# An antibody against an ArsR family regulator, side chain by side chain

The starting design is an antibody Fv, a pair of heavy-chain (HC) and light-chain (LC) variable domains, that sits on a mostly helical patch of an archaeal ArsR family transcriptional regulator. All structures and binding effects here are model predictions, and experiments might show something different.

Target sequence: MQRKKYHPDAYLERKRNVIRGLKARTKILEVMGRANALTIKEVSGLAVLSYSTSRHHLRLLEDEQIVKRKGKRPYKWKITGKGQKRLNQLS

Starting design: VH: QVQLVQSGAEVKKPGSSVKVSCKASGYTFGDYFYHWVRQAPGQGLEWMGEIIAEDDITDYNQRFKGRVTITADESTSTAYMELSSLRSEDTAVYYCARTNSTRPWVIAIWGQGTLVTVSS VL: DIVMTQTPLSLSVTPGQPASISCRSSQSLVNSFGITYLHWYLQKPGQSPQLLIYEVSNRASGVPDRFSGSGSGTDFTLKISRVEAEDVGVYYCMQALGSTYTFGQGTKLEIK

Co-folded model of the target and the binder:
Amino acid sequence: MQRKKYHPDAYLERKRNVIRGLKARTKILEVMGRANALTIKEVSGLAVLSYSTSRHHLRLLEDEQIVKRKGKRPYKWKITGKGQKRLNQLS
Amino acid sequence: QVQLVQSGAEVKKPGSSVKVSCKASGYTFGDYFYHWVRQAPGQGLEWMGEIIAEDDITDYNQRFKGRVTITADESTSTAYMELSSLRSEDTAVYYCARTNSTRPWVIAIWGQGTLVTVSS
Amino acid sequence: DIVMTQTPLSLSVTPGQPASISCRSSQSLVNSFGITYLHWYLQKPGQSPQLLIYEVSNRASGVPDRFSGSGSGTDFTLKISRVEAEDVGVYYCMQALGSTYTFGQGTKLEIK
């Protein structure tokens, strides 16, 4: 049995979860879990994803309240309390 | 082929403006960040600014203090740099450059440069 | 602005001999993820600059392994183990921390 490959919050409740999207959101959430708040540029470079891919998946995560943006442009993005609850359900 | 092709050399009078174009080809324009860097004759490289083309977010070298405007047109895959209130000290080769695909803080691909000469 | 200081500003080297260029920043270039925002560029005579080394020590594609970068924090070094004729040009370090970028003054490498 393989270990879990993807971050539990990478699975969206209202969207089809294809492997490419799961990989991208997992990279993003792993990077964000090591930081307080990050811009899209920072997420893109740290997760090794294009700017547009990073922006797309951050918005998908925001739509499900897993992350939120704060401040003013360029916005900083952070994991919410909902995202933390999903992490606590890992086993 | 990944390419940045800049507009041709220009001769300008003091007090005027110049707008240099930088046309991208061989890749998806909006996935990258574009930088402008200049080099006066016999001098080193001077960073002027950056644009995140997809979100139209700019950052500028404060030494230019409102004289530089960087824009992008996604429909034509072209970045622009406009420098206003030209002085003789603005005579330089102006380079556009693009970031690495996975490291947006790394400038990786450079245009051929555009000579702008400012003289009375 | 972060000031980048290169030494020497000019270097004349016999082919086959090593060369070393120093770059110092006015403040640390390391972020909380351990990434160091220091890059090296080469501008050959009559050409645009080209990326040589990124993030201190990673060679760009096509760059020979005789080029190496090292350093940490504020002090960085570019080394060429054996200088060749095609290595002639001006070498620049550059910092990319934060929203503004700055270059060193450049080091001109010549063959004697």
């Amino acid at each position: 049995m393989q270990r879990k490959k993807y971050h539990p919050d990478a699975y969206l409740e209202r969207k089809r979860n294809v492997i490419r999207g799961l990989k991208a959101r997992t990279k993003i959430l792993e990077v964000m879990g090591r930081a307080n708040a990050l811009t899209i540029k920072e997420v893109s470079g740290l997760a090794v994803l294009s700017y547009s891919t990073s922006r797309h998946h951050l918005r998908l995560l925001e739509d499900e309240q897993i992350v939120k943006r704060k401040g003013k442009r360029p916005y900083k993005w952070k994991i919410t309390g909902k995202g933390q609850k999903r992490l606590n359900q890992l086993s | 082929q990944v390419q940045l092709v800049q507009s041709g050399a220009e001769v300008k009078k003091p007090g005027s403006s110049v707008k240099v174009s930088c046309k991208a080809s061989g890749y998806t324009f909006g996935d990258y960040f574009y930088h402008w860097v200049r080099q006066a004759p016999g001098q080193g490289l001077e960073w002027m600014g950056e644009i995140i083309a997809e979100d139209d977010i700019t950052d500028y070298n404060q030494r230019f203090k409102g004289r530089v405007t960087i824009t992008a047109d996604e429909s034509t895959s072209t970045a622009y740099m406009e420098l206003s209130s030209l002085r003789s000290e603005d005579t330089a080769v102006y380079y556009c450059a693009r970031t690495n695909s996975t490291r947006p803080w790394v400038i990786a691909i450079w245009g051929q440069g555009t000579l702008v000469t400012v003289s009375s | 602005d972060i000031v980048m200081t290169q030494t020497p500003l000019s270097l004349s080297v016999t082919p086959g001999q090593p060369a070393s260029i120093s770059c110092r920043s006015s403040q640390s270039l390391v972020n909380s993820f351990g990434i160091t925002y220091l890059h090296w560029y080469l501008q050959k005579p009559g050409q645009s600059p080209q990326l040589l080394i990124y993030e201190v020590s990673n060679r760009a594609s096509g760059v020979p392994d005789r080029f190496s970068g090292s350093g940490s924090g504020t002090d960085f070094t570019l080394k060429i183990s054996r200088v060749e004729a095609e290595d002639v040009g001006v070498y620049y370090c550059m910092q990319a921390l934060g929203s503004t970028y700055t270059f060193g003054q450049g080091t001109k490498l010549e063959i004697k």

Residues are numbered sequentially along each chain, rather than by an antibody scheme. Target Lys41 forms a salt bridge with HC Glu50 and a hydrogen bond with LC Tyr101, while target Tyr51 is surrounded by HC Phe33, Ile52, Glu54 and Asp55. The CDR-H3 loop lies across target Gly45 and Val48, and LC Phe33 covers a patch around target Leu46.

## The heavy-chain loops against the target's helices

Would you expect HC P104M to help this binder engage the target? No, it is predicted to hinder engagement.

HC Pro104, in CDR-H3, rests against target Lys41 and Gly45. With methionine there, the binder cannot be placed reliably, so there are no new contacts to read. Proline is compact and restricts the backbone, and a long, flexible replacement may support the loop's shape less well. The starting design stays.

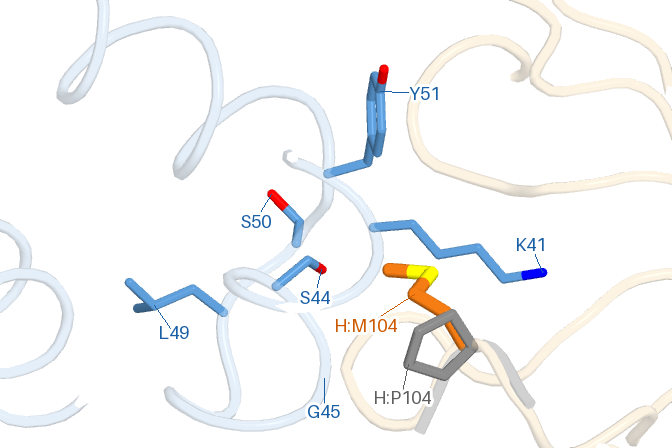
HC P104M near target Lys41, Gly45 and Tyr51, with the old side chain in gray, the new one in orange and target residues in blue. These views use one predicted model apiece and draw its polar contacts as dashes; some don't hold up in repeat predictions, and the text doesn't count them.

What's your estimate: does HC I52T improve, impair or maintain binding? It likely maintains it, according to the prediction.

In CDR-H2, HC Ile52 leans on target Tyr51, and threonine, smaller but similarly branched, does too. Elsewhere, HC Trp105 picks up target Leu46, while packing is lost between HC Glu54 and target Ser52 and between HC Asp55 and target Arg55. These shifts may offset one another, and the substitution is not kept.

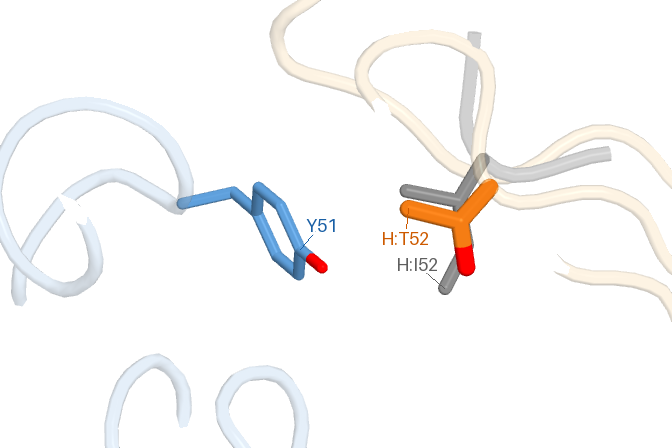
HC I52T beside target Tyr51.

Weaker or stronger: the binder with HC D55I and LC N31D? Weaker, the model predicts.

HC Asp55 is a busy residue. It hydrogen-bonds to target Tyr51, forms a salt bridge with target Arg55, lies against both and makes a backbone hydrogen bond to target Arg73. LC Asn31, in CDR-L1, only grazes target Leu46. Isoleucine's side chain offers neither charge nor hydrogen bonding, which makes it the natural suspect, but this mutant has no dependable modelled arrangement and cannot separate the two substitutions. Both are dropped.

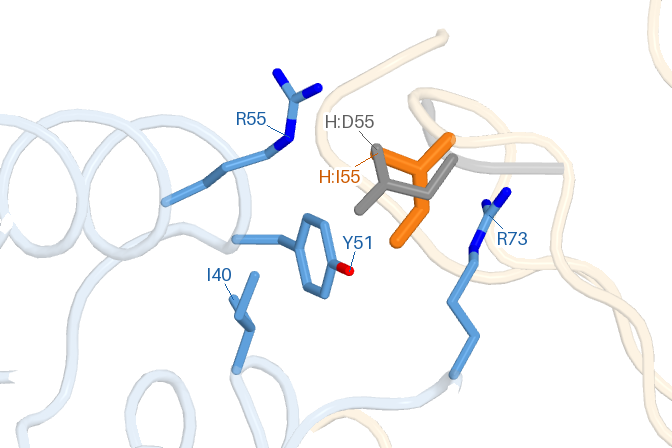
HC D55I laid onto the earlier design's pose, with target Ile40, Tyr51, Arg55 and Arg73.

What's the binding verdict on HC E54L? Favorable: predicted binding is far stronger.

HC Glu54 lies against target Tyr51 and Ser52 and forms a salt bridge with target Arg55. Leucine gives up the charge pairing but nestles against all of these residues. HC Ile52 also gains contact with target Lys41, and HC Trp105 with target Lys41 and Glu42. A plausible reading is that leucine covers the tyrosine ring and arginine's hydrocarbon stem without the cost of stripping water from a carboxylate, while HC Asp55 still answers the positive charge. This mutant becomes the best design so far.

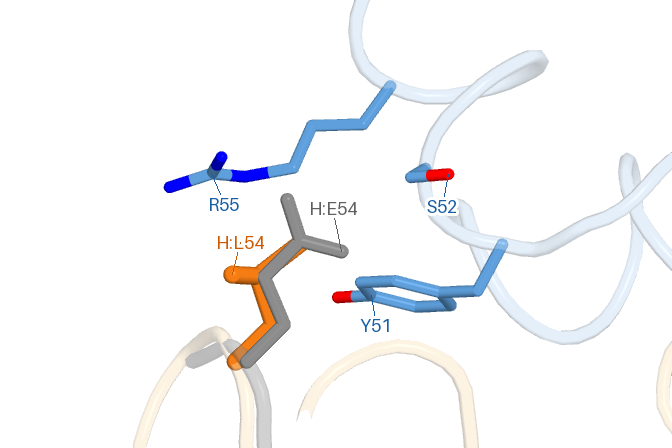
HC E54L with target Tyr51, Ser52 and Arg55.

## Along the target from Leu46 to Ser52

Would LC F33Q disrupt binding to the target? Yes, binding is predicted to suffer.

From CDR-L1, LC Phe33 spreads its ring over target Val31, Arg34, Ala35 and Leu46. Glutamine holds on to Leu46 alone, and its polar amide is probably a poor match for this largely nonpolar surface. Phenylalanine stays.

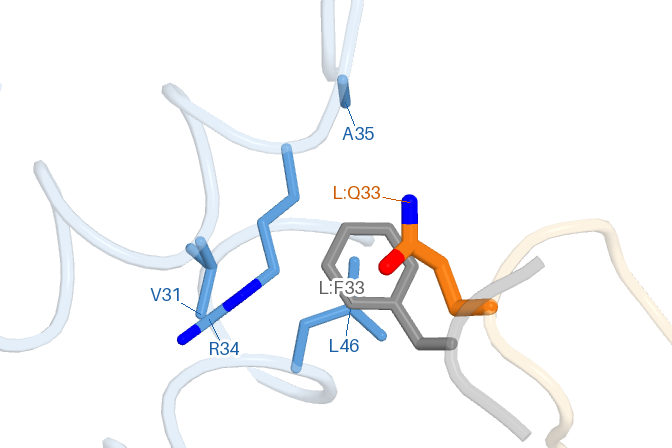
LC F33Q with target Val31, Arg34, Ala35 and Leu46.

Would you expect HC D31A to help the binder engage? No, modelled engagement seems unaffected.

HC Asp31, in CDR-H1, hydrogen-bonds to target Ser52, whereas alanine merely brushes target Tyr51 and Ser52. HC Ile52 also loses its contact with target Lys41. The hydrogen bond may be worth little because water can satisfy the same groups. With nothing gained, the substitution is left behind.

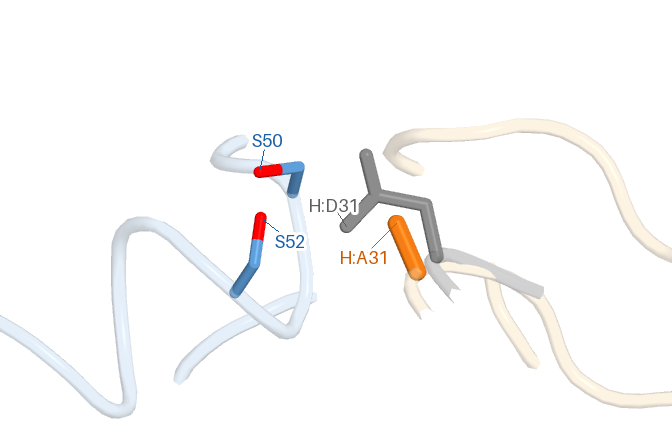
HC D31A near target Ser50 and Ser52.

Do HC S101R and LC S99N together improve, impair or maintain binding? They likely improve it, by the model's estimate.

HC Ser101, in CDR-H3, only skims target Ser44, Leu49, Ser50 and Tyr51, while the longer arginine settles against Ser50. LC position 99, in CDR-L3, has no consistent target contact as either serine or asparagine in this comparison. Arginine's reach could be helping, but the gain belongs to the pair, and both join the best design so far.

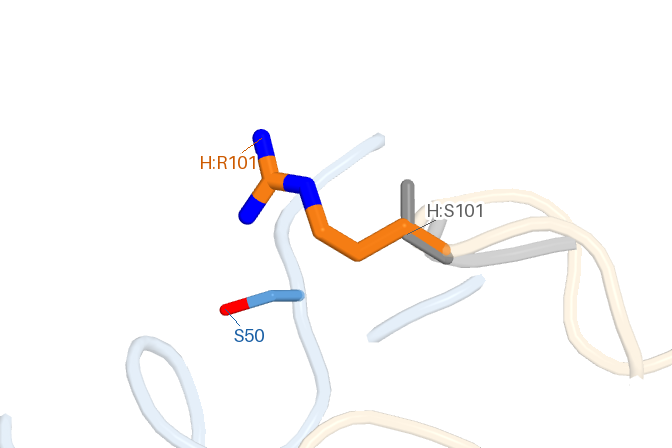
HC S101R beside target Ser50.

## Around target Lys41

Weaker or stronger: the binder with HC F33Y and LC Y101D? It is predicted to be weaker.

Beforehand, HC Phe33 in CDR-H1 presses on target Lys41 and Tyr51, and LC Tyr101 in CDR-L3 hydrogen-bonds to that lysine. The mutant docks differently, with HC Tyr33 faintly touching target Tyr11 and Leu22 and LC Asp101 forming a salt bridge with target Arg3. Either substitution, or both, could have unsettled the original fit, and neither is carried forward.

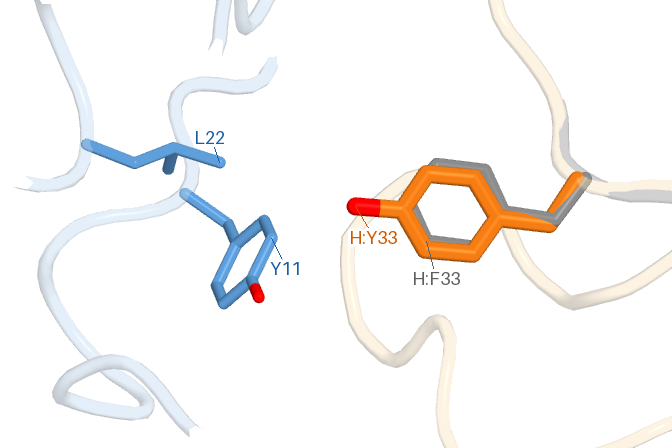
HC F33Y near target Tyr11 and Leu22, with the earlier binder laid onto the mutant's pose.

What's the binding verdict on HC P104L? Unfavorable: computed binding is weaker.

Leucine keeps proline's contact with target Lys41 but trades target Gly45 for Tyr51. Glycine leaves room for a close approach to the helix, which a compact ring may exploit best. Since methionine also falls short here, proline's shape or stiffness seems to matter more than hydrophobic bulk, and proline remains.

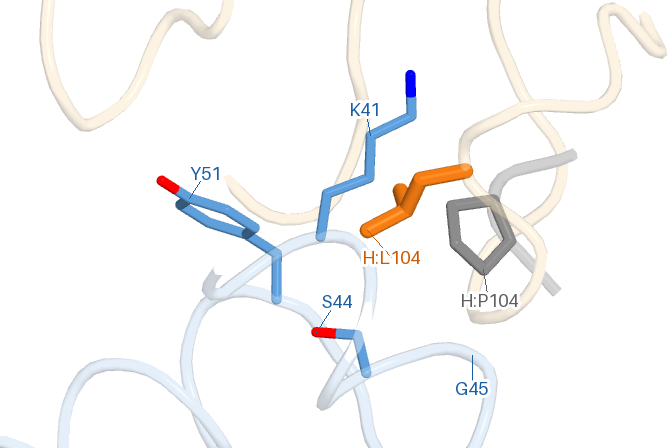
HC P104L with target Lys41, Ser44, Gly45 and Tyr51.

Would HC F33D disrupt binding? Yes, severely, in the prediction.

The aromatic packing against target Lys41 and Tyr51 disappears, and the binder adopts another orientation in which HC Asp33 lies against target Arg3 and forms a salt bridge with it. An acid near a lysine can look attractive, but this position appears to need a nonpolar face for the lysine's stem and the tyrosine's ring. The mutant is set aside.

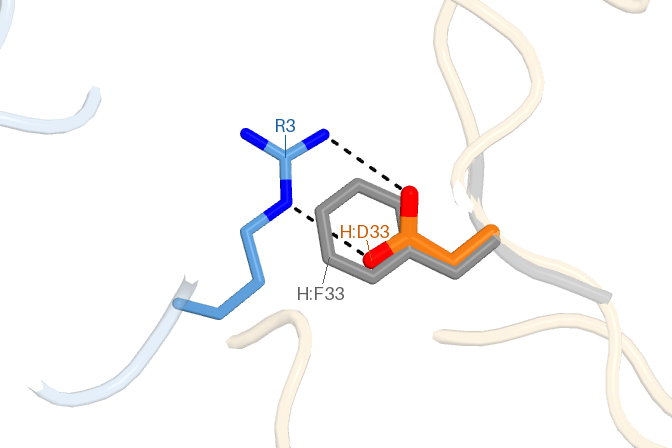
HC F33D near target Arg3, with the earlier binder laid onto the mutant's pose.

Would you expect HC E50A to help engagement? No, the model says it should hinder it.

HC Glu50, in CDR-H2, supplies the salt bridge to target Lys41, and alanine makes no lasting target contact. A new hydrogen bond from HC Asp31 to the backbone of target Ser52 evidently does not compensate. A lysine enclosed by binder residues probably needs a countercharge, and glutamate is retained.

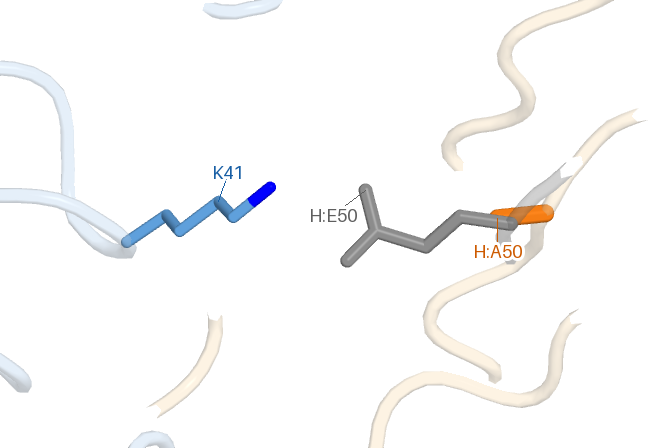
HC E50A with target Lys41.

Is HC W105R likely to improve, impair or maintain binding? It is expected to maintain it.

HC Trp105, in CDR-H3, covers target Lys41, Glu42 and Gly45. Arginine loses that packing and brings a positive charge close to the lysine. Both changes look unfavorable, so the contacts do not explain the even result. Tryptophan stays.

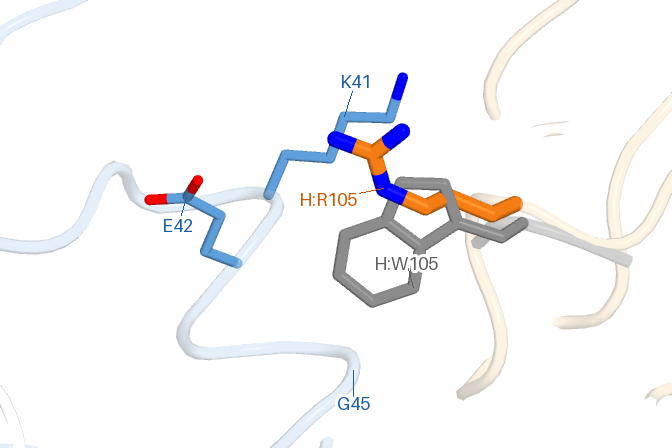
HC W105R with target Lys41, Glu42 and Gly45.

## CDR-H1 and the light-chain loops

Weaker or stronger: the binder with HC Y34L? Stronger, as modelled.

Neither tyrosine nor leucine at this CDR-H1 position keeps in contact with the target, but nearby HC Asp31 gains a hydrogen bond to the backbone of target Ser52. The effect may be indirect, through how the loop sits. That same bond appears in the HC E50A mutant, so it is no guarantee of a gain. HC Y34L joins the best design so far.

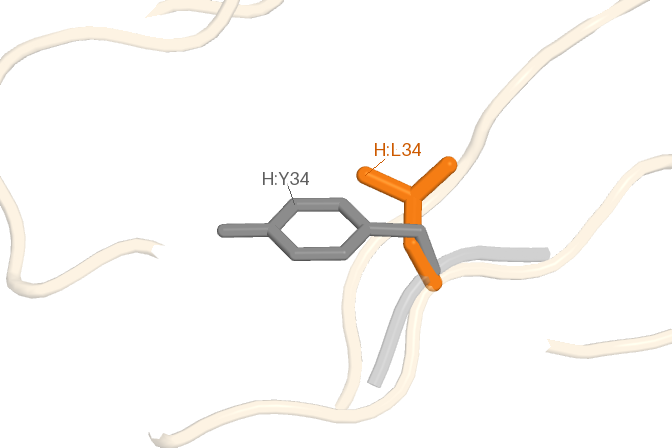
HC Y34L, with no target residue close enough to be drawn.

What's the binding verdict on LC F33N? Unfavorable: predicted binding is far weaker.

Like glutamine, asparagine keeps target Leu46 while losing target Val31, Arg34 and Ala35. Both amides fall short in the same way, suggesting that this patch calls for a broad nonpolar side chain. The contacts do not show why this drop is larger. Phenylalanine stays again.

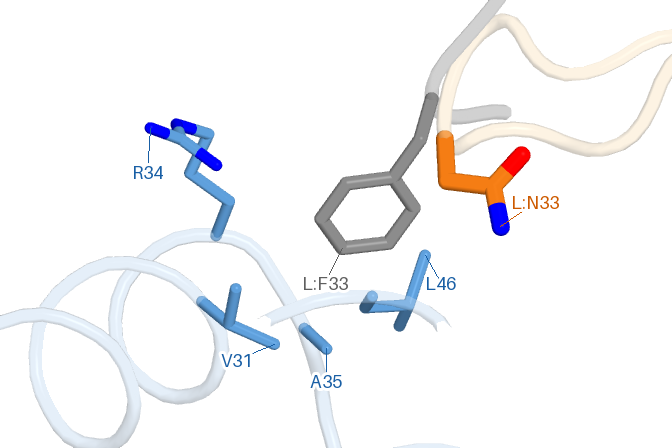
LC F33N with target Val31, Arg34, Ala35 and Leu46.

Would LC N31D on its own disrupt binding? No, computed binding looks undisturbed.

Asparagine and aspartate are similar in size, and each only grazes target Leu46. This points toward HC D55I as the cause of the earlier paired mutant's decline, although the surrounding design has since changed. The substitution is not adopted.

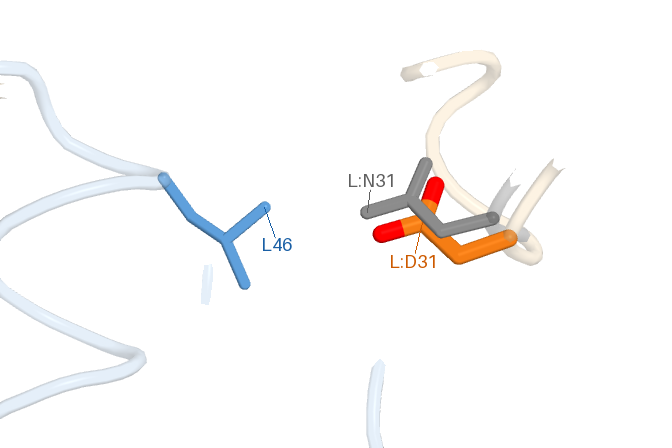
LC N31D near target Leu46.

Would you expect LC Y101D alone to help the binder engage? No, it is predicted to hinder engagement greatly.

LC Tyr101 hydrogen-bonds to target Lys41, as does LC Asn99 in the best design so far. Aspartate finds no stable target contact, and the bond from LC Asn99 goes too. Its charge suits a lysine, but it is probably too short to reach from here. Tyrosine is kept.

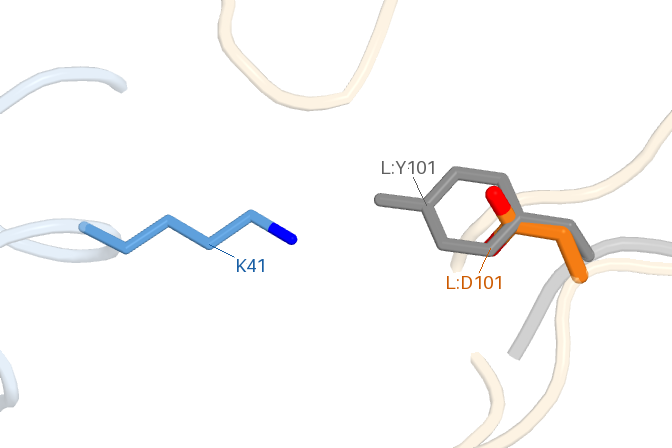
LC Y101D with target Lys41.

## The interface as a whole

The best design overall carries HC Y34L, HC E54L, HC S101R and LC S99N. It is predicted to bind far better than the start, with moderate confidence in the modelled interface.

Final design: VH: QVQLVQSGAEVKKPGSSVKVSCKASGYTFGDYFLHWVRQAPGQGLEWMGEIIALDDITDYNQRFKGRVTITADESTSTAYMELSSLRSEDTAVYYCARTNRTRPWVIAIWGQGTLVTVSS VL: DIVMTQTPLSLSVTPGQPASISCRSSQSLVNSFGITYLHWYLQKPGQSPQLLIYEVSNRASGVPDRFSGSGSGTDFTLKISRVEAEDVGVYYCMQALGNTYTFGQGTKLEIK

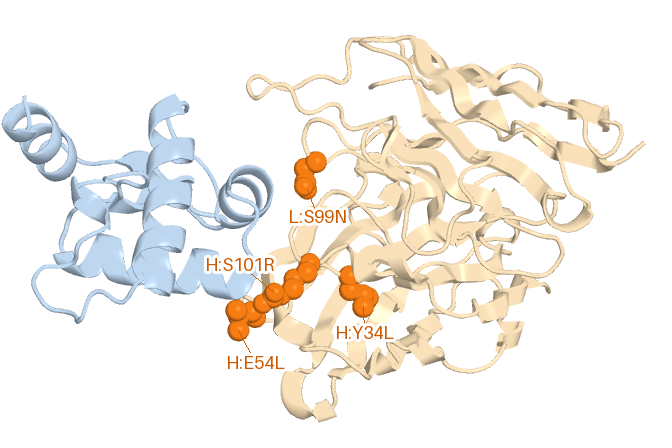
The whole final complex, with the target in pale blue, the binder in pale orange and side chains that differ from the start as orange spheres.

The predictions favor a binder that meets both parts of target Lys41: an acid at HC 50 and hydrogen-bonding partners at LC 101 and 99 for its tip, with HC Phe33 and the compact HC Pro104 along its stem. Around target Tyr51 and Arg55, they favor nonpolar leucine at HC 54 beside aspartate at HC 55. The target patch around Val31 and Leu46 prefers a broad hydrophobic ring at LC 33. Leucine at HC 34 helps, apparently indirectly, as does the pairing of HC Arg101 with LC Asn99.

HC 31, 52 and 105 and LC 31 tolerate the single substitutions tried. The predictions argue against amides at LC 33, longer flexible side chains at HC 104, removing the acid at HC 50 and probably at HC 55, and trading the rings at HC 33 or LC 101 for aspartate just because a lysine is nearby.